# Reshaping a minibinder against the Head Tail Connector Protein

The site on the Head Tail Connector Protein poses a mixed chemical problem. Its helices and loops present aliphatic and aromatic side chains alongside charged groups and backbone atoms that need hydrogen-bond partners. A binder must cover the oily parts without stranding the polar ones.

Target sequence: MGKYLTLEDAKQHLLVEFNDDDNYIEELIKAVECSLANDINRPLSEVENEDGTLPDALLHALRIKLGKLYMAREGVSFAKNYELPFTFANLFIPYRKEE

Starting binder, a three-helix design of 92 residues: GKEKLEKIAGELLKALADFQRDLIREVRDARKKKGKDDDAVEKVVDKVFDKHEKPIKKLFDQFADAAGADEDDDALAKAFAEFIAEVVKDLQ

Predicted complex (target, then binder):
């Protein structure tokens, strides 16, 4: 299920050098890939580059989403997980499927 | 058109990811050295914000132009401030 953002990429972004959270981070990766697909109203497979990777912009979006969720666990706030600010979501408009 | 908007969005998303990673690093370092000293953390947040603010604001202006959005200074400043406040709140 975590098809595009690798565990190693995620840990490099989160600056996590230990392995204790690997399973948790994998769960978060799956969640943020699903969240992004919902944001663009289409499966991520439909916006893949020719080589099957995700466009760099969307990988950055995944990293940002992941960082928000992971840092919330680290005692910043436990009560609320908001979607990204409206300005951030508007950055996905070029990739959004219009119906 | 869409290709220009996509390129600018990508650059802005990269800059935001870099800002977030920088913020994660510096806040964690501040907490290691000073614990829950809110003043020390606030100074670190200000420092990282000063480093990234102008490049990100420039890219956001370019994105708004490419999207055809109104470049009203109030709307742009509000959107940017809301994004930064949300990021800072998550790192509190």
């Amino acid at each position: 299920m975590g098809k595009y953002l690798t565990l190693e990429d995620a840990k490099q972004h989160l600056l996590v050098e230990f392995n204790d959270d690997d399973n948790y981070i994998e769960e978060l990766i799956k969640a943020v890939e699903c969240s992004l697909a919902n944001d663009i109203n289409r499966p991520l497979s439909e916006v893949e580059n020719e080589d099957g990777t995700l466009p760099d912009a969307l990988l950055h979006a995944l990293r940002i989403k992941l960082g928000k969720l992971y840092m919330a666990r680290e005692g910043v706030s436990f009560a609320k997980n908001y979607e990204l600010p409206f300005t951030f979501a508007n950055l996905f408009i070029p990739y959004r499927k219009e119906e | 058109g869409k290709e220009k908007l996509e390129k600018i969005a990508g650059e802005l998303l990269k800059a935001l990811a870099d800002f977030q990673r920088d913020l994660i690093r510096e806040v964690r370092d501040a907490r290691k050295k000073k614990g829950k000293d809110d003043d020390a953390v606030e100074k670190v947040v200000d420092k990282v914000f000063d480093k990234h603010e102008k490049p990100i604001k420039k890219l956001f202006d370019q994105f708004a132009d490419a999207a055809g959005a109104d470049e009203d200074d109030d709307a742009l400043a509000k959107a940017f401030a809301e994004f930064i406040a949300e990021v800072v709140k998550d790192l509190q």

Every structure and outcome here comes from computation, and no affinity has been measured. Each mutant is built on the best design so far, the incumbent, and compared with it. Substitutions are always in the binder, and residues of the target are labelled as such.

## The loop before the third helix

All told, the Ala69 to Trp mutant is predicted to bind more strongly than the starting design. Alanine in this loop has no lasting contact, whereas tryptophan reaches target Phe86 and Asn90. The binder repositions, and the backbone of its Glu86 gains a hydrogen bond to target Lys68. The broad indole ring probably helps by covering surface that a methyl group cannot reach. This mutant becomes the incumbent.

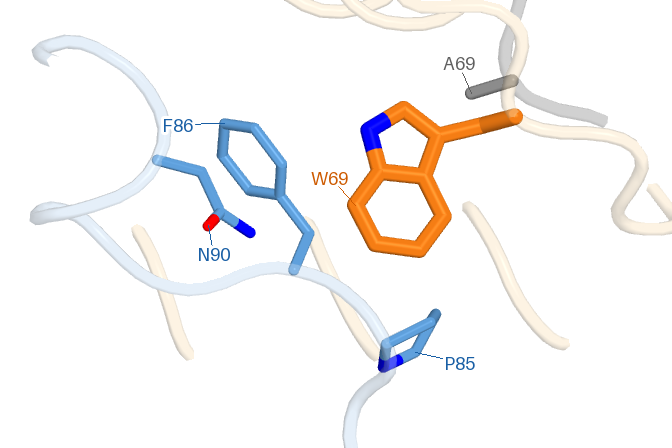
Ala69 to Trp near target Pro85, Phe86 and Asn90, with the old side chain gray, the new one orange and target residues blue. Each close-up shows one of several predicted models, with close polar atoms joined by dashes; only those that persist from model to model count as bonds in the text.

## The middle of the first helix

For Arg21 to Gln, Arg28 to Asn and Lys89 to Ala together, the predicted verdict is no real departure from the incumbent. Gln21 keeps arginine's hydrogen bond to the backbone of target Gln12 and adds one to that of His13. The shorter Asn28 gives up bonds to the backbone of target Leu14 and Leu15, while Ala89, in the third helix, sheds a like-charge approach to target Lys80. Gains and losses may cancel, and nothing is carried forward.

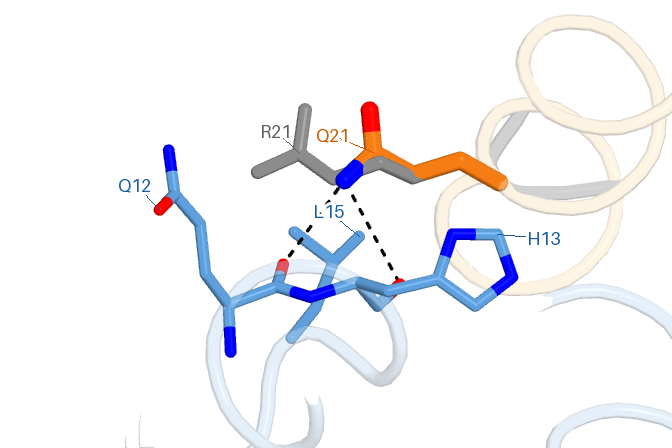
Arg21 to Gln beside target Gln12, His13 and Leu15.

With Gln20 to Met, Arg21 to Gln and Glu71 to Phe in place, predicted binding falls. Met20 lies against target Gly67 and Lys68 but forfeits glutamine's hydrogen bonds to target His13 and the Ile64 backbone. Gln21 behaves as before, and loop position 71 has no stable contact with either side chain. Lost hydrogen bonds or an exposed phenylalanine could be responsible, but this mutant cannot separate them. The incumbent stays.

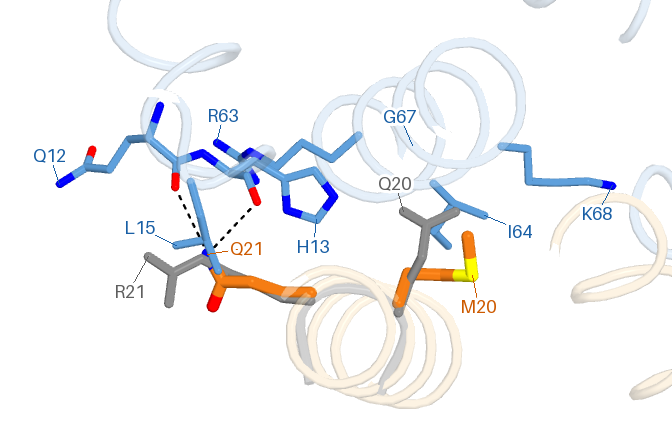
Gln20 to Met and Arg21 to Gln near target Gln12, His13, Ile64 and Lys68.

## Where the first and third helices meet the target

Consider Leu13 to Arg, Lys78 to Phe and Glu82 to Leu, which together worsen predicted binding drastically. No reliable bound arrangement emerges. In the incumbent, Leu13 nestles among target Ala57, Ala61, Phe88, Leu91 and Phe92, while positions 78 and 82 make little or no contact. A charge in that nonpolar pocket is the likeliest culprit, though it arrives with other changes.

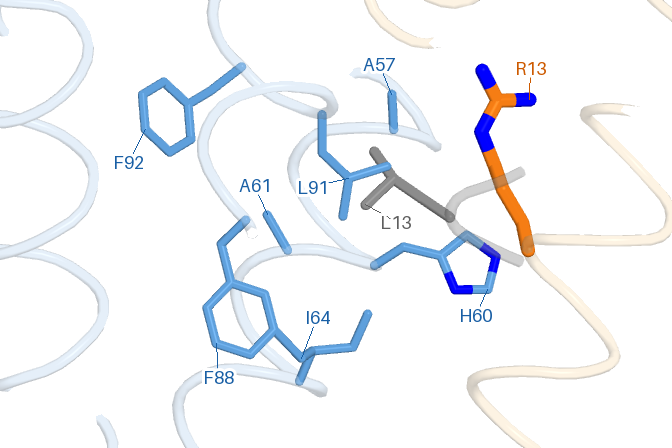
Leu13 to Arg among target Ala57, Ala61, Phe88, Leu91 and Phe92.

Predicted affinity for the mutant combining Ala9 to Leu, Arg21 to Gln, Phe83 to Leu and Leu91 to Phe goes up. Ala9 only grazes target Leu91, but leucine spans target Ala57, Leu91, Pro94 and Tyr95, plausibly filling empty space. Gln21 again bonds to the target backbone. Leu83 keeps target Phe88 and Leu91 while releasing Phe86, and Phe91 takes over the contact with target Met71. The credit belongs to the set, and all four enter the incumbent.

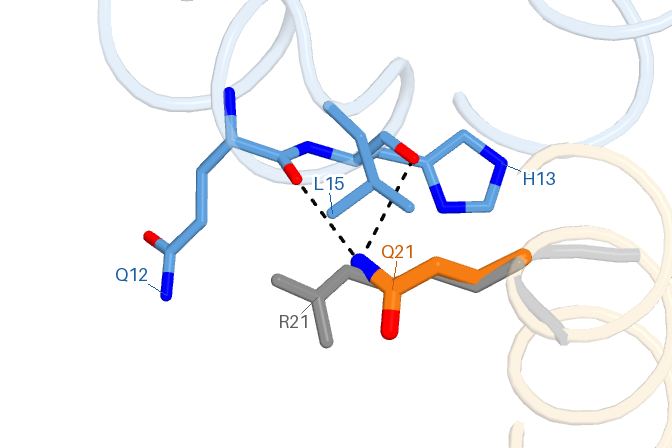
Arg21 to Gln with target Gln12, His13 and Leu15.

Relative to the incumbent, Glu6 to Lys, Gln20 to Met and Val87 to Leu yield a better predicted binder. Lys6 adds target Pro94 to the existing contact with Tyr95, and Leu87 reaches target Phe88, which valine does not. Met20 trades hydrogen bonds for packing against target Ile64 and Lys68, and binder Arg31 gains a bond to the backbone of target Met71. Since Met20 also appears in a weaker mutant, its own worth is unsettled. All three are carried forward.

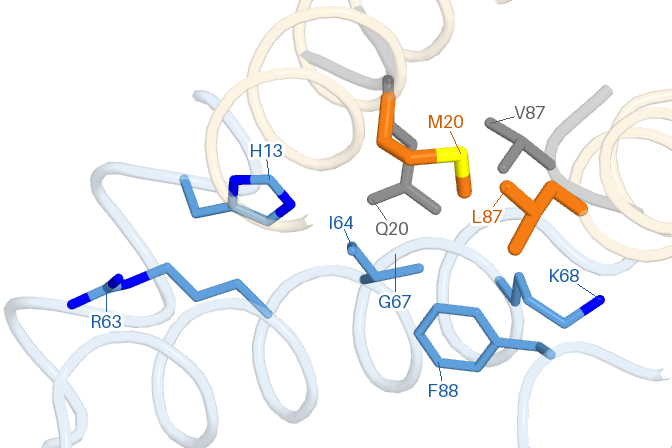
Gln20 to Met and Val87 to Leu near target Ile64, Lys68 and Phe88.

## The face of the first helix

All told, the Leu13 to Arg mutant is expected to bind far more weakly. The leucine now touches target Ala57, Ile64, Phe88 and Phe92, and arginine alone leaves the model without a trustworthy complex. Burying a guanidinium group here would presumably strip its water without supplying a counter-charge. This substitution is enough to account for the earlier collapse.

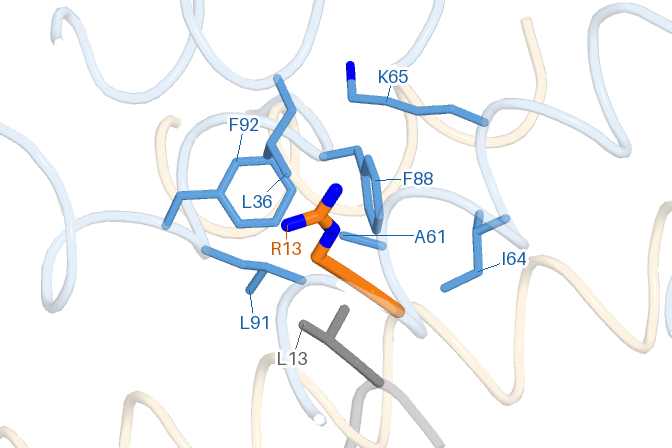
Leu13 to Arg, laid onto the earlier design's pose, near target Ile64, Phe88 and Phe92.

For Gly10 to Ala, Met20 to Thr and Lys32 to Arg, the computed affinity shows essentially no change. Ala10 firms up a faint contact with target Ala57. Thr20 only brushes target His13 and Ile64, and position 32 stays off the interface. Methionine thus seems dispensable, unless Ala10 compensates. The incumbent is retained.

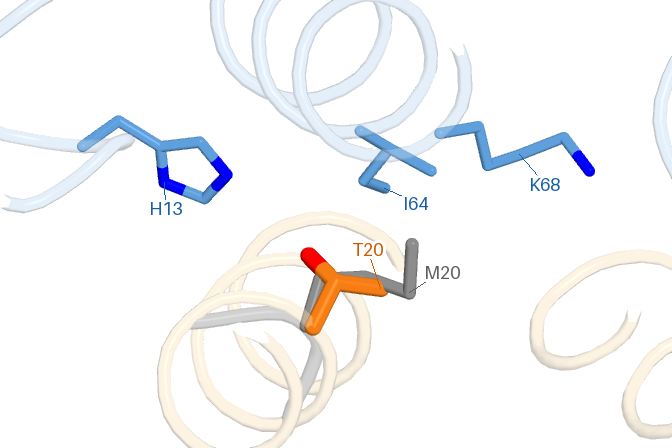
Met20 to Thr near target His13, Ile64 and Lys68.

With Ala17 to His, Phe60 to Leu and Glu82 to Arg in place, modelled binding drops sharply. His17 keeps alanine's contact with target Ile64, reaches Arg63 and hydrogen-bonds to His13. However, Leu60 in the second helix loses target Phe86, and Arg82 lacks glutamate's bond to that residue's backbone. Binder Arg31 and Phe91 also let go of target Met71. The new hydrogen bond apparently cannot offset these losses.

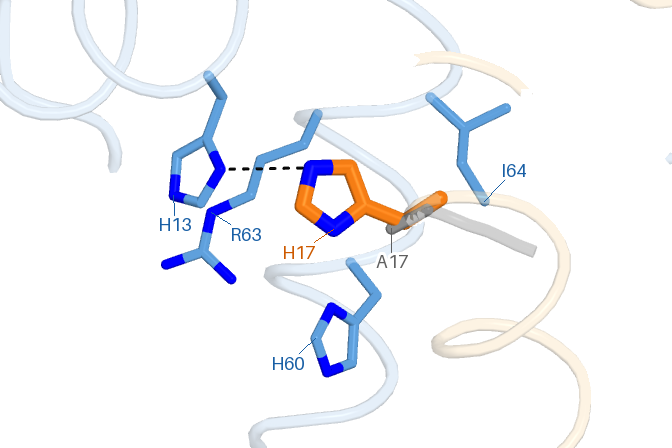
Ala17 to His among target His13, His60, Arg63 and Ile64.

Consider Ile24 to Asp, which greatly weakens predicted binding. Isoleucine rests against target Leu14 and Met71, and aspartate keeps only Met71. Binder Gln21 and Arg31 lose their bonds to the backbone of target Gln12 and Met71, respectively. A carboxylate on this greasy patch is probably costly to desolvate and appears to unsettle its neighbors.

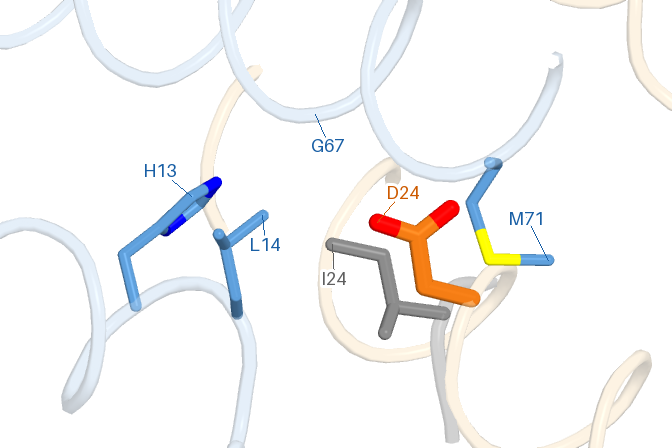
Ile24 to Asp near target Leu14 and Met71.

## The ends of the binder

Predicted affinity for the Leu5 to Ile mutant stays about the same. Both isomers lean on target Pro94, suggesting that this edge of the interface is indifferent to where the side chain branches. Leu5 remains.

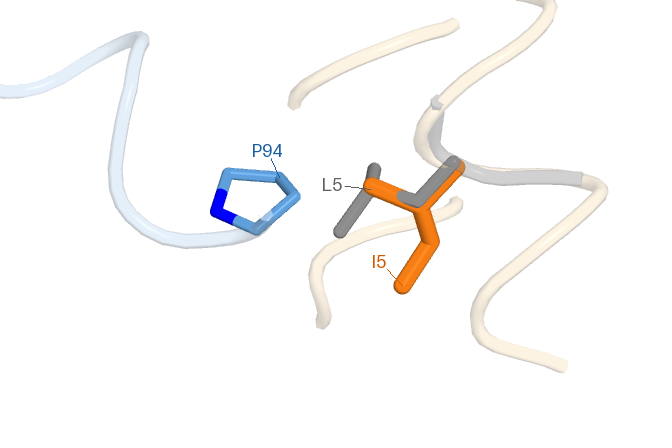
Leu5 to Ile beside target Pro94.

Relative to the incumbent, Phe91 to Leu makes a poorer predicted binder. Either residue touches target Met71, so the local contact list does not explain the decline. Elsewhere, binder Met20, Phe60 and Glu82 lose target Ile64, Phe86 and Pro85, respectively. The larger ring may seat the helices better, and this lone reversal supports keeping Phe91.

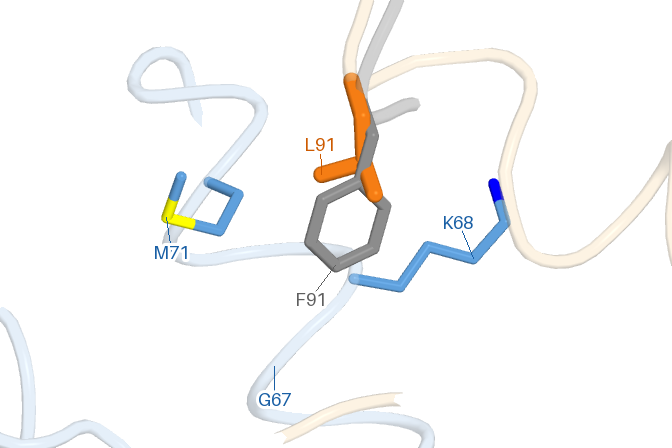
Phe91 to Leu near target Gly67, Lys68 and Met71.

All told, the Lys89 to Phe mutant binds about as well in the model. Neither side chain holds a contact with the target, so the added ring seems to have nothing to cover. Lys89 is kept.

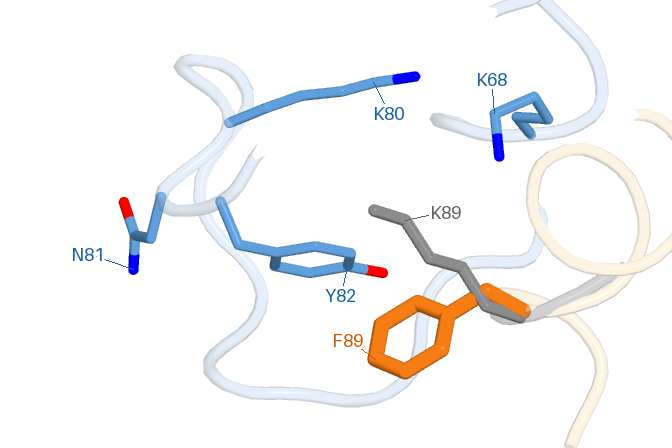
Lys89 to Phe, with target Lys68, Lys80, Asn81 and Tyr82.

## Across the helical bundle

For Leu13 to Ala, Arg31 to Gly, Phe63 to Leu and Leu87 to Ala, the prediction is a steep decline. Ala13 touches target Ala57, His60 and Leu91 but no longer Ile64, Phe88 or Phe92. Gly31 loses the bond to target Met71, Leu63 loses target Leu91 and Pro94, and Ala87 loses target Phe88. The binder shifts, and the start of its first helix leaves target Pro94. Shrinking so many side chains probably hollows out the interface, though no single one can be blamed.

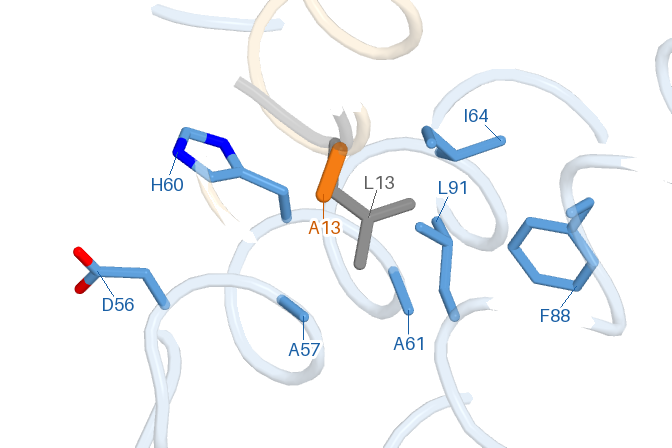
Leu13 to Ala among target Ala57, His60, Ile64, Phe88 and Leu91.

With Arg28 to Ile, Arg31 to Tyr and Leu83 to Phe in place, predicted binding falls a long way. Neither replacement preserves the arginines' bonds to the backbone of target Leu14, Leu15 and Met71. Phe83 keeps target Phe88 but loses Phe86 and Leu91, and binder Glu86 detaches from target Thr87 and Phe88. Because earlier incumbents accommodate Phe83, the missing arginines are plausible contributors.

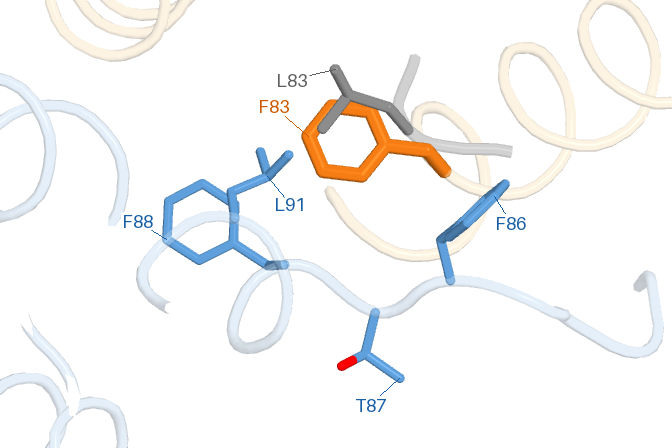
Leu83 to Phe near target Phe86, Thr87, Phe88 and Leu91.

Consider Leu5 to Asn, Leu9 to Ala, Lys36 to Arg and Leu87 to Arg, which severely reduce predicted affinity. Asn5 still meets target Pro94, but Ala9 merely skims target Leu91 and Pro94 and loses Tyr95. Arg36 drops a faint loop contact with target Arg73, and Arg87 touches target Thr87 instead of Phe88. The binder moves, with Trp69 leaving target Phe86. Removing three leucines likely costs too much nonpolar coverage.

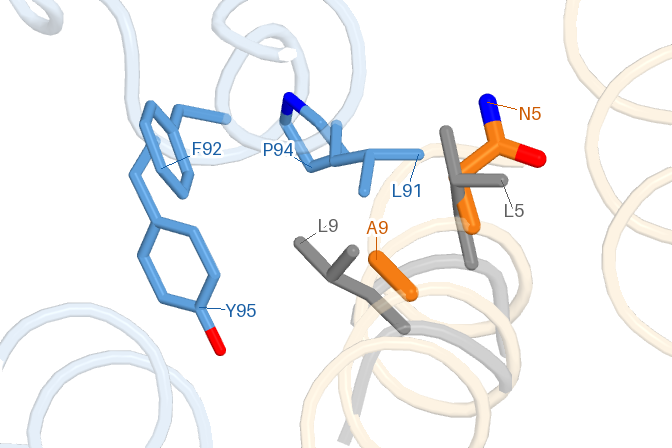
Leu9 to Ala and Leu5 to Asn near target Leu91, Pro94 and Tyr95.

Predicted affinity for the mutant with Arg25 to Phe, Glu82 to Tyr, Leu83 to Asp and Leu87 to Trp goes down steeply. Phe25 keeps target Leu15, and Trp87 extends beyond target Phe88 to Ile64 and Lys68 as the binder shifts. Binder Tyr82, however, loses target Pro85 and the bond to Phe86, while Asp83 abandons target Phe86, Phe88 and Leu91. A charge facing that hydrophobic cluster is the leading suspect, although it is not tested alone.

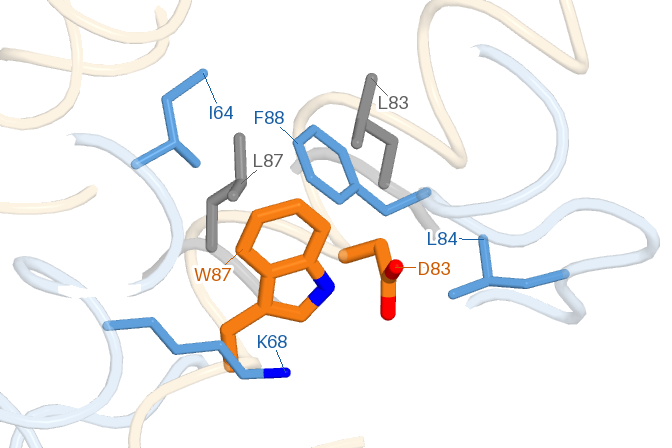
Leu87 to Trp and Leu83 to Asp near target Ile64, Lys68, Leu84 and Phe88, with the old binder laid onto the new pose.

## The interface as a whole

The best design carries Lys6, Leu9, Met20, Gln21, Trp69, Leu83, Leu87 and Phe91. It is predicted to bind far better than the starting design, with a confidently modelled interface.

Final binder: GKEKLKKILGELLKALADFMQDLIREVRDARKKKGKDDDAVEKVVDKVFDKHEKPIKKLFDQFADAAGWDEDDDALAKAFAELIAELVKDFQ

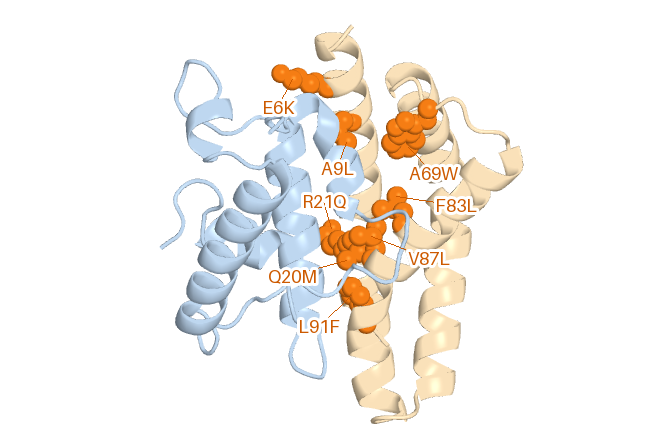
The final complex, with the target pale blue, the binder pale orange and side chains that differ from the start as orange spheres.

The predictions favor a hydrophobic center. The clearest evidence is for binder Leu13 in the pocket by target Ile64, Phe88 and Phe92, Ile24 and Phe91 against target Met71, and Trp69 over target Phe86. Grouped substitutions also support leucines at binder positions 9, 83 and 87 and phenylalanines at 60 and 63, covering the target from Phe86 to Tyr95.

Around that center, the models favor polar side chains that bond to the target backbone, namely binder Gln21, Arg28, Arg31 and Glu82, though none is tested alone. Positions 5, 20 and 89 appear more forgiving. The predictions argue against arginine at 13, aspartate at 24 and probably at 83, and trimming several large nonpolar side chains at once.